# A nanobody against the helices of an ORF6C domain

The starting nanobody sits across a largely helical face of an ORF6C domain-containing protein from Flavobacteriales. All structures and binding effects here are computed predictions, not measurements.

Target: MSEINQNIIGDNNLQVGTNNGQIIQTKQIKQVTEVLHDPNQHITDAQALEIRNKITELVDMLASTGKNKGSLFKQEYNTFYKEFKISSYKLLPKDKYEEALIWLRKRNAYKGKKVLRQGNKEEWRKEQYTAIYFKAGNLGMSKEELYLFATEKLALKKPLTSLKELSDTRLEKLYKYIIVKE

Starting nanobody: QVQLQESGGGLVQAGGSLRLSCAASGNTFIIKRMGWYRQAPGKERELVASISLIGRTNYADSVKGRFTISRDNAKNTVYLQMNSLKPEDTAVYYCAAGSSPEGFLTPLPLEDVDYWGQGTQVTVSS

Predicted structure:
């Protein structure tokens, strides 16, 4: 009764339907049951707090770029819910807890590198120029040969006259092309 | 494929100095950041120092002011000058390298290390 609760009508319940939170088809009446927290199936309050703290850390880091925190919370919670197929972080299955921590750690690392690039754009570009010129010099390429290579590989409409003319995306692509050149 | 070879380890008295070298060979142009890890017996491997292709450095708090990392890109070699050595610096020192595109932006965390050296023992006697 307490675990499956609903108000029920014709087919129900007790609040929350008897079925594991999935929409259950019957021949006559469909009943949609809200999933109740069950300490035998779902994470503990302490574990839920840790997940919330990890998402908050991620949102705080993303918000350092000036983005709206409210929108970021919606985005990151929705992404987490879609990944783990849940409607609330407190309803994470207990056997998924370690997987969720690993997933959040990886997402934080990935997003953190993007934020670092955005906050250090000129230094990031300097690193790319340095790597490109270093490889080109080892290949015996002149600047003119490098710019011709870049113009052709990036399909530029005008001949390149400086790496500074390239967008971040094109600069990154040029690095990927030159680093494998023989 | 990148190979890393350390040298310069040994026994030294407290207060002394050592200079470690790590030469990279193979496809070294993919390396964005190099550095040194160390591991004392019974302890986890920890980052000591790292340096990016453009010379941006990072140091563990325990070695700041005493250790200096430097890099010679033409020789594909990184150096760790260790001054004012303490018994607590006793460990196996591992050269480490990463090829992540954002390599200079991070201090070379363990998950970004793609290549390891074999390690060189540094022992500091009291």
């Amino acid at each position: 009764m307490s675990e499956i609760n609903q108000n029920i009508i014709g087919d129900n319940n007790l609040q929350v339907g008897t079925n594991n939170g999935q929409i259950i088809q019957t021949k006559q009446i469909k009943q949609v049951t809200e999933v109740l927290h069950d300490p035998n199936q779902h994470i503990t309050d302490a574990q839920a707090l840790e997940i919330r703290n990890k998402i908050t850390e991620l949102v705080d880091m993303l918000a350092s770029t000036g983005k709206n925190k409210g929108s970021l919370f919606k985005q990151e919670y929705n992404t987490f819910y879609k990944e783990f197929k849940i409607s609330s972080y407190k309803l994470l299955p207990k056997d998924k807890y370690e997987e969720a921590l690993i997933w959040l750690r990886k997402r934080n690392a990935y997003k953190g590198k993007k934020v670092l690039r955005q906050g250090n754009k000129e230094e990031w570009r300097k690193e790319q120029y340095t790597a490109i010129y270093f490889k080109a010099g080892n290949l015996g390429m002149s600047k003119e040969e490098l710019y011709l290579f870049a113009t052709e590989k990036l399909a530029l409409k005008k001949p390149l006259t400086s790496l500074k003319e390239l967008s971040d995306t094109r600069l990154e692509k040029l690095y990927k092309y030159i680093i494998v050149k023989e | 494929q990148v190979q890393l070879q350390e040298s310069g380890g040994g026994l030294v008295q407290a207060g002394g100095s050592l200079r470690l070298s790590c030469a990279a060979s193979g496809n070294t142009f993919i390396i964005k950041r190099m550095g040194w890890y160390r591991q004392a017996p019974g302890k986890e491997r920890e980052l000591v120092a790292s340096i990016s292709l453009i010379g941006r450095t990072n140091y563990a708090d325990s070695v700041k002011g005493r250790f200096t990392i430097s890099r010679d890109n033409a020789k594909n070699t990184v150096y760790l000058q260790m001054n004012s050595l303490k018994p607590e610096d006793t460990a196996v020192y591992y050269c480490a390298a990463g090829s992540s595109p954002e390599g200079f932006l991070t201090p070379l965390p363990l998950e970004d290390v793609d290549y390891w050296g074999q390690g060189t023992q540094v022992t500091v006697s009291s």

Numbering is sequential along each chain, not an antibody scheme. In the binder's CDR1, F29 lies against target F134, K135 and N138, and K32 hydrogen-bonds to target Q128. In CDR2, L53 and I54 cover the target helix from K126 to A131, while R56 pairs with target E123. CDR3 rests F104 on target E123, W124 and E127, and pairs D112 with target K113.

Each round swaps binder residues in the reference, the best design so far.

## The helices around target E127 and F134

Round 1 alters the binder by K32R+I54T. Its predicted grip tightens greatly, and this becomes the reference. R32 keeps the lysine's contacts with target Q128 and Y175 and adds a salt bridge to E127, plausibly through the longer reach of its guanidinium group. The smaller T54 leaves target K126 but stays on E127 and T130. The salt bridge is a tempting explanation, though neither swap is tested alone.

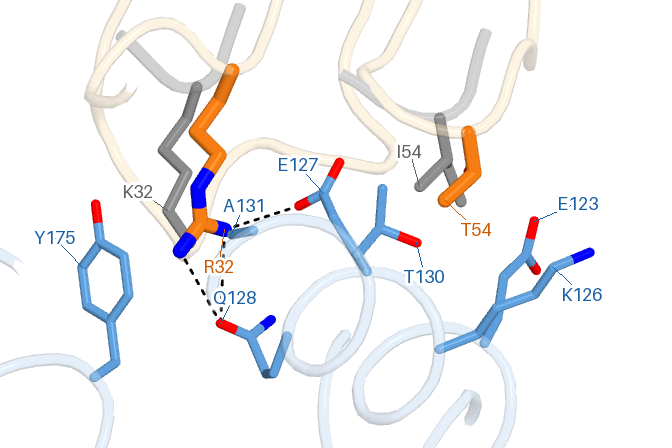
K32R+I54T near target E127, Q128, T130 and Y175, with old side chains gray, new ones orange and target residues blue. The close-ups each come from a single predicted structure, whose polar contacts are dashed; the description keeps to bonds found in a majority of the models.

In round 2, the F29Y+P101Y variant parallels the reference in predicted binding and is not kept. Y29 lies on target F134, K135 and I179 just as the phenylalanine does. Y101 packs against target E172 and Y175 and hydrogen-bonds to E172, where proline only grazes the surface. The extra contact brings no evident net gain.

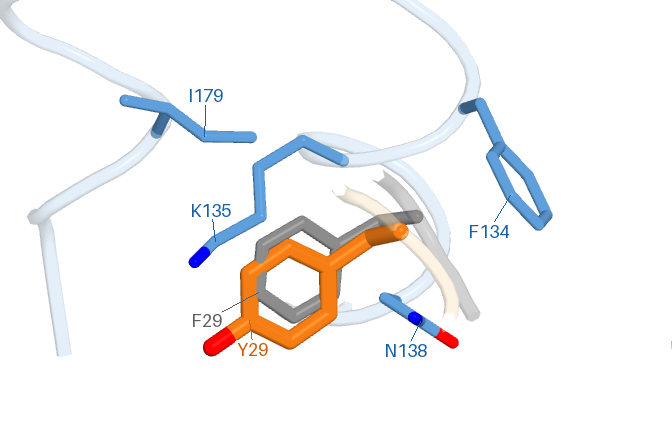
F29Y beside target F134, K135, N138 and I179.

Round 3 tries F104R+T106I, which seems to hurt modelled binding, so the reference stands. The phenylalanine's packing on target E123, W124 and E127 disappears, leaving R104 just brushing N120. I106 finds no stable partner, and the pose shifts. Despite the acids nearby, this patch may suit a flat ring better than a positive charge.

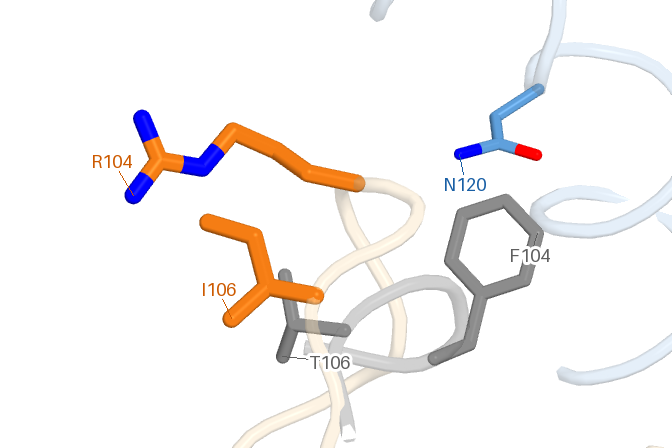
F104R+T106I near target N120, with the old binder laid onto the new pose.

Round 4 brings F29S+R56H. The predicted grip tightens, giving a new reference. S29 gives up target F134 and I179, stays against K135 and hydrogen-bonds to N138, whose amide is a natural partner for a hydroxyl. H56 loses the salt bridge to target E123 with nothing lasting in its place, while binder F104 picks up target L116. Apparently both the ring at 29 and that salt bridge can be spared.

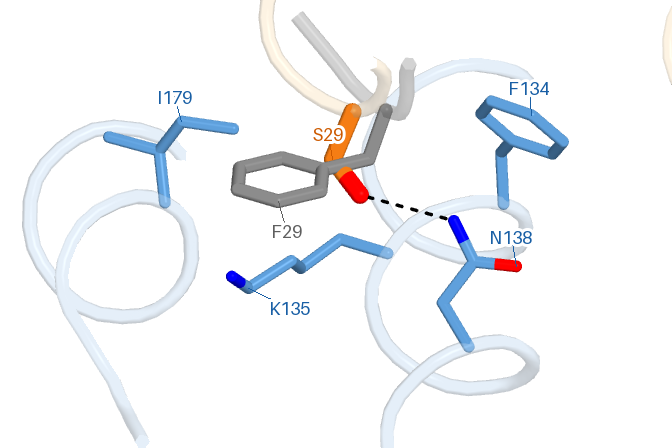
F29S beside target F134, K135, N138 and I179.

## CDR3 between target D60 and W124

Round 5's L105M+P109R+E111P variant outperforms the reference in predicted binding and replaces it. Where proline makes no steady contact, R109 packs on target T56 and forms a salt bridge with D60. Binder T106 also settles onto target D60 and M61. M105 keeps target N120 but leaves L116, and P111 merely skims target N53. Target K113 exchanges its salt bridge with binder D112 for one with E102. The wider footprint probably helps, but the swaps share the credit.

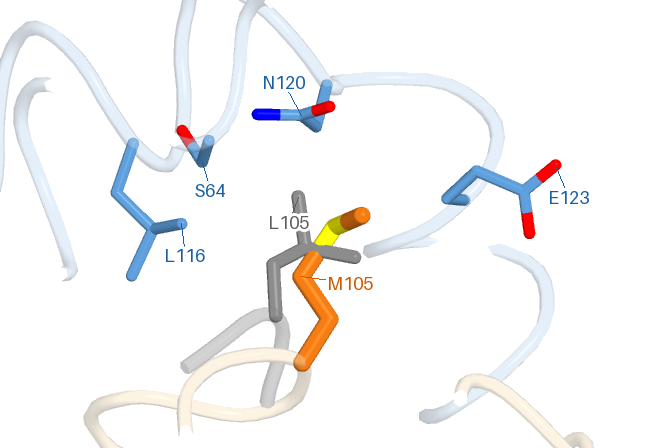
L105M near target L116, N120 and E123, with the old binder laid onto the new pose.

Round 6, S29E+G103T+F104Y, seems to hurt predicted binding badly and is dropped. Locally it looks attractive: E29 keeps the serine's contacts, T103 hydrogen-bonds to target E127, and Y104 retains the ring's packing while adding hydrogen bonds to the backbone of target L116 and N120. However, binder E102 loses target K113, and T106 and P107 leave target D60. The new bonds may come at the expense of how the rest of CDR3 sits.

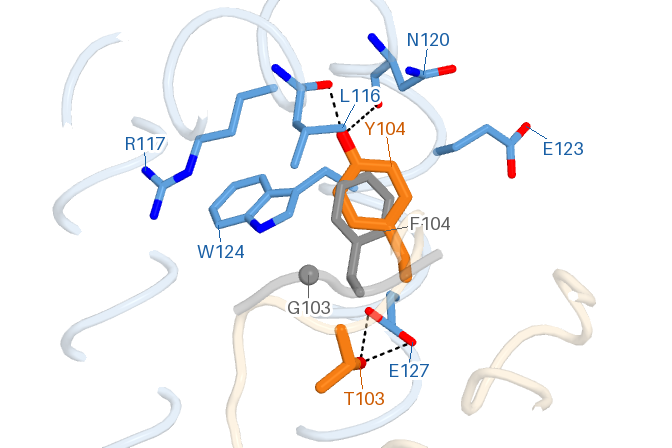
F104Y+G103T among target L116, N120, W124 and E127.

Round 7 changes the binder by R32P+M105L+R109T. Its computed grip loosens sharply, and the reference stays. P32 keeps only target Y175, surrendering E127, Q128 and A131, and T109 loses target T56 and D60. L105 packs more widely, on target L116, N120 and E123, but the pose shifts and binder S29 and I30 leave their usual partners. Removing both arginine salt bridges is a likely cause.

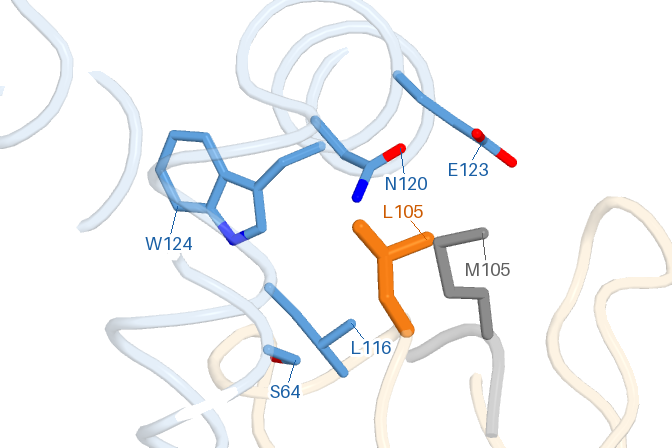
M105L beside target L116, N120 and E123.

In round 8, the S29Q+E102Y+F104A variant falls far below the reference in predicted binding and is set aside. Q29 lies on target K135 and I179 without the hydrogen bond to N138. Y102 trades its salt bridge for packing on target K113, L116 and W124 and a hydrogen bond to E172. A104 hardly reaches target E127, and binder T106 loses its contacts. A ring at 102 does not appear to replace the one at 104.

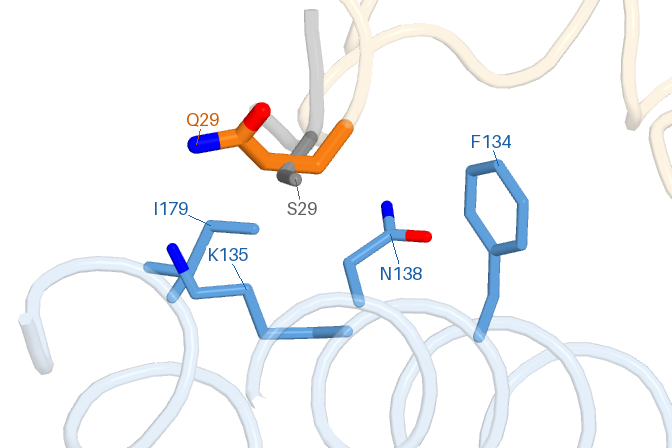
S29Q beside target K135, N138 and I179.

## The three loops along target L116 to A131

Round 9, I30P+R32G+L53P, seems very damaging to predicted binding and is discarded. The model cannot place this variant reliably, so I can only say what is removed: I30 against target I179, the arginine's polar network, and L53 against target E127, T130 and A131. Prolines and a glycine could also reshape the loops.

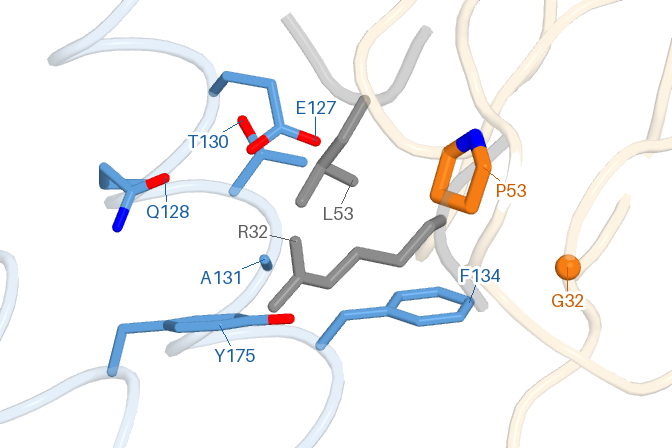
L53P+R32G near target E127, Q128, T130 and A131.

Round 10 introduces G103I+F104S. The predicted grip weakens greatly, leaving the reference in place. I103 takes over much of the phenylalanine's patch, on target L116, N120, E123 and W124, while S104 hydrogen-bonds to E127. Yet the links to target K113 and D60 lost in round 6 are lost again. Moving the bulk one residue along seems to cover the patch while unsettling the loop.

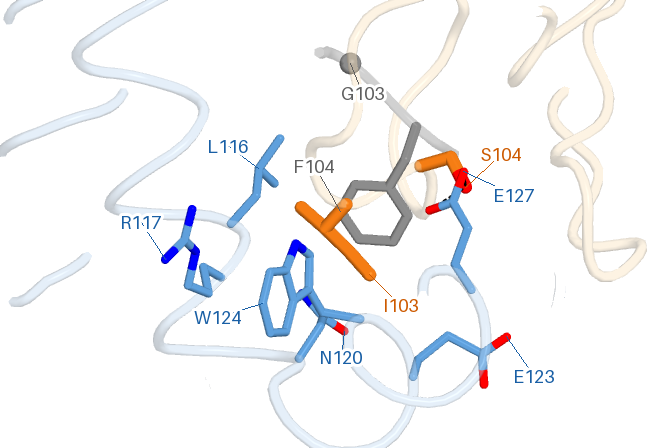
F104S+G103I among target L116, N120, W124 and E127.

Round 11's S29L+T54Y variant badly underperforms the reference in predicted binding and is not kept. No pose is trustworthy enough to read contacts from. Leucine cannot make the serine's side-chain hydrogen bond to target N138, and tyrosine may be too large where threonine meets target K126 and E127. Earlier designs accommodate large residues at 29, so I suspect 54 more.

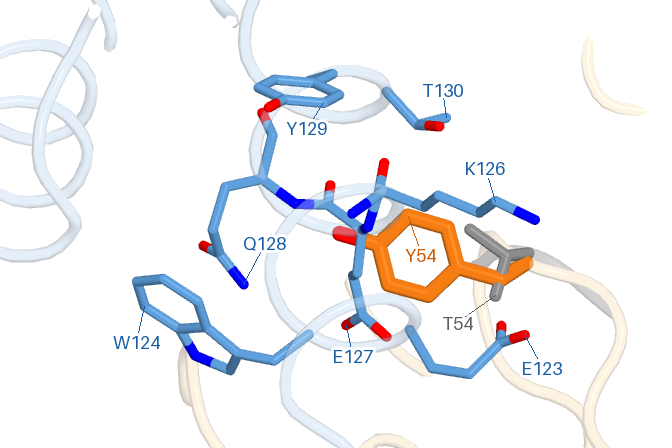
T54Y near target K126, E127 and T130, with the variant laid onto the earlier design's pose.

Round 12, S52G+T106L, seems to matter little for predicted binding, and the reference is retained. G52 gives up only a glancing touch on target E127. L106 packs on target D60, M61 and L116 just as threonine does, suggesting that this spot needs modest bulk more than a hydroxyl.

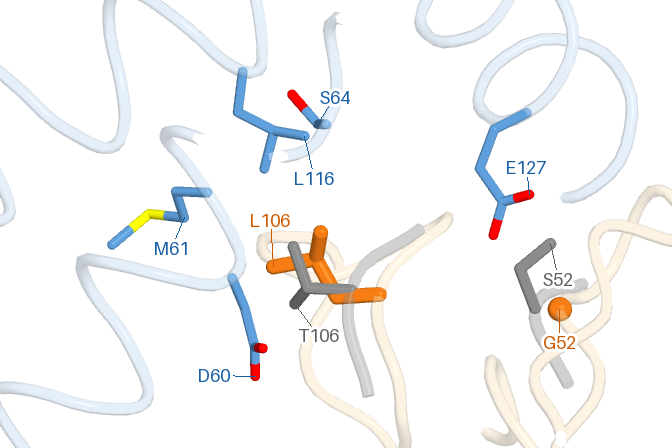
T106L+S52G near target D60, M61, L116 and E127.

Round 13 alters the binder by R32A+S52D. Its modelled grip loosens severely, and the variant is dropped. With no dependable pose, the explanation rests on chemistry: alanine removes the positive partner of target E127, while aspartate puts a negative charge close to that same glutamate.

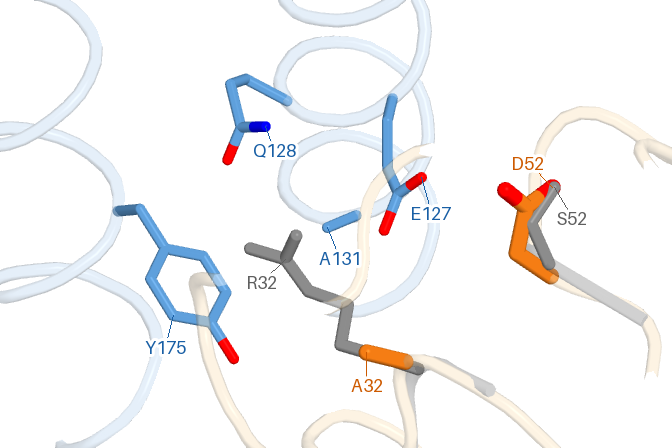
R32A+S52D near target E127, Q128 and Y175, with the variant laid onto the earlier design's pose.

In round 14, the T54D+F104I variant trails the reference by a wide margin in predicted binding and is also dropped. Its placement is uncertain. D54 would bring an acid up against target E127, albeit with K126 nearby. Isoleucine keeps 104 hydrophobic but lacks the flat face that phenylalanine offers target W124 and its neighbors.

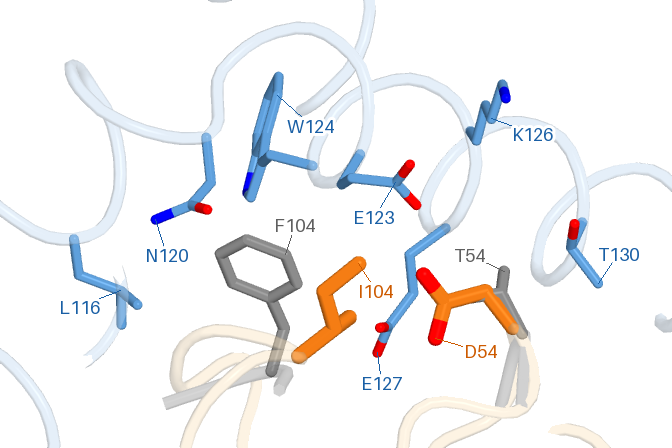
F104I+T54D near target W124, K126 and E127, with the variant laid onto the earlier design's pose.

## The contacts from target T130 and Y175 across to D60

Round 15, L53I+P101G+F104W, seems to hurt predicted binding greatly, so the reference holds. No convincing pose emerges, and contacts cannot explain the result. Isoleucine branches closer to the backbone than the leucine lying on target T130 and A131, glycine frees CDR3, and tryptophan may overfill the phenylalanine's site.

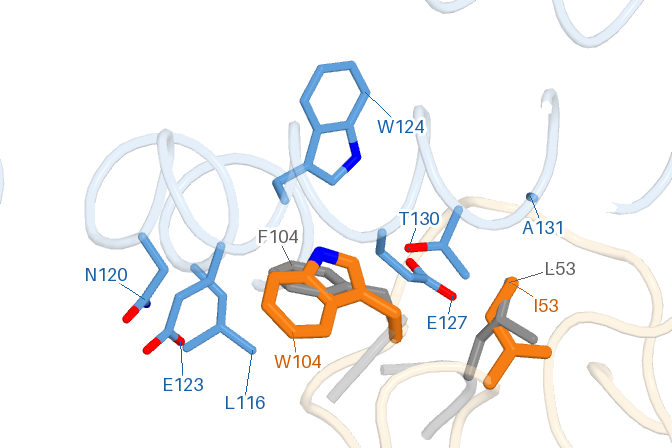
F104W+L53I near target W124, E127, T130 and A131.

Round 16 makes the swaps R32Q+L53F+T106N. The predicted grip is much looser, and the variant is set aside without a reliable pose. Glutamine can hydrogen-bond but cannot form the salt bridge to target E127. F53 adds bulk against that helix, and N106 offers an amide to the hydrophobic target M61 and L116. Any of these could contribute.

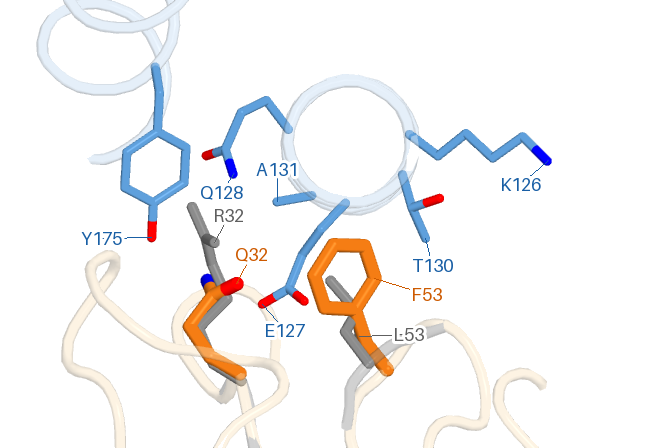
L53F+R32Q near target E127, Q128 and A131, with the variant laid onto the earlier design's pose.

Round 17's P101L+G103P variant underperforms the reference in predicted binding and is not adopted. L101 packs on target E172 and Y175, and P103 reaches target M61, where the old residues hardly touch anything. Binder E102 switches its salt bridge from target K113 to R117. The contacts alone do not explain the decline, though relocating a proline may distort the loop.

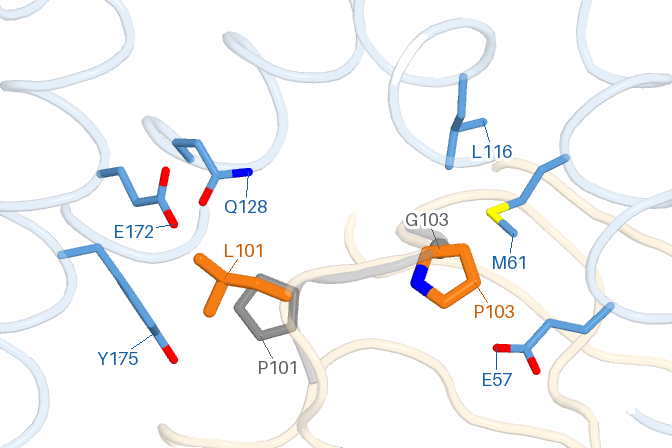
P101L+G103P near target M61, E172 and Y175.

Round 18, L53W+G103F+R109K, seems to hurt predicted binding severely and is discarded. The variant has no well-defined pose. Large rings replace a leucine lying against the target helix and a glycine near target L116, so crowding is plausible. Lysine preserves the charge that pairs with target D60, but its own effect cannot be separated.

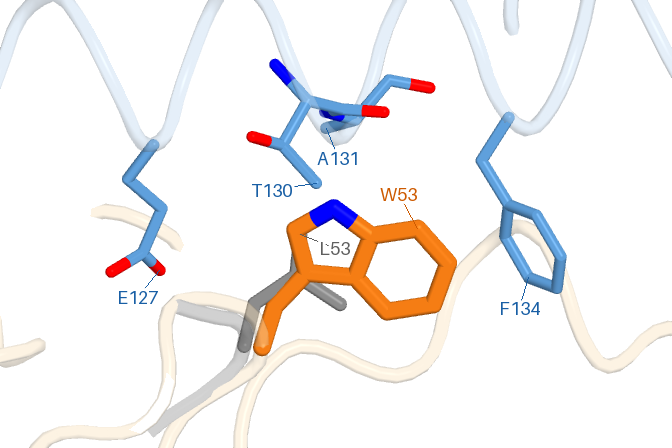
L53W near target E127, T130 and A131, with the variant laid onto the earlier design's pose.

## The interface as a whole

The best design is the round 5 reference, carrying F29S+K32R+I54T+R56H+L105M+P109R+E111P. It is predicted to bind far better than the start, with a confidently modelled interface.

Final nanobody: QVQLQESGGGLVQAGGSLRLSCAASGNTSIIRRMGWYRQAPGKERELVASISLTGHTNYADSVKGRFTISRDNAKNTVYLQMNSLKPEDTAVYYCAAGSSPEGFMTPLRLPDVDYWGQGTQVTVSS

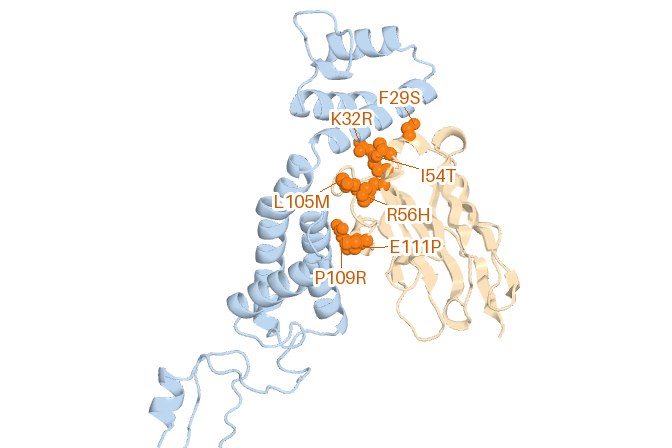
The final complex, with the target pale blue, the binder pale orange and side chains that differ from the start as orange spheres.

The predictions favor a binder with an aromatic residue set between well-placed charges. They point to arginine at 32 for target E127 and Q128, and phenylalanine at 104 for the patch around W124. On the other flank, they favor R109 against target D60 and E102 against K113. The supporting positions take modest side chains: serine at 29 for target N138, isoleucine at 30 for I179, leucine at 53 and threonine at 54 along the E127 helix, methionine at 105 for N120, and threonine or leucine at 106 for M61 and L116.

Every variant replacing R32, L53, G103 or F104 has weaker predicted binding, although each carries other swaps too, so these preferences remain inferences. The predictions argue against acids facing target E127, large rings at 53 and 54, and extra CDR3 contacts that pull the loop away from target K113 and D60.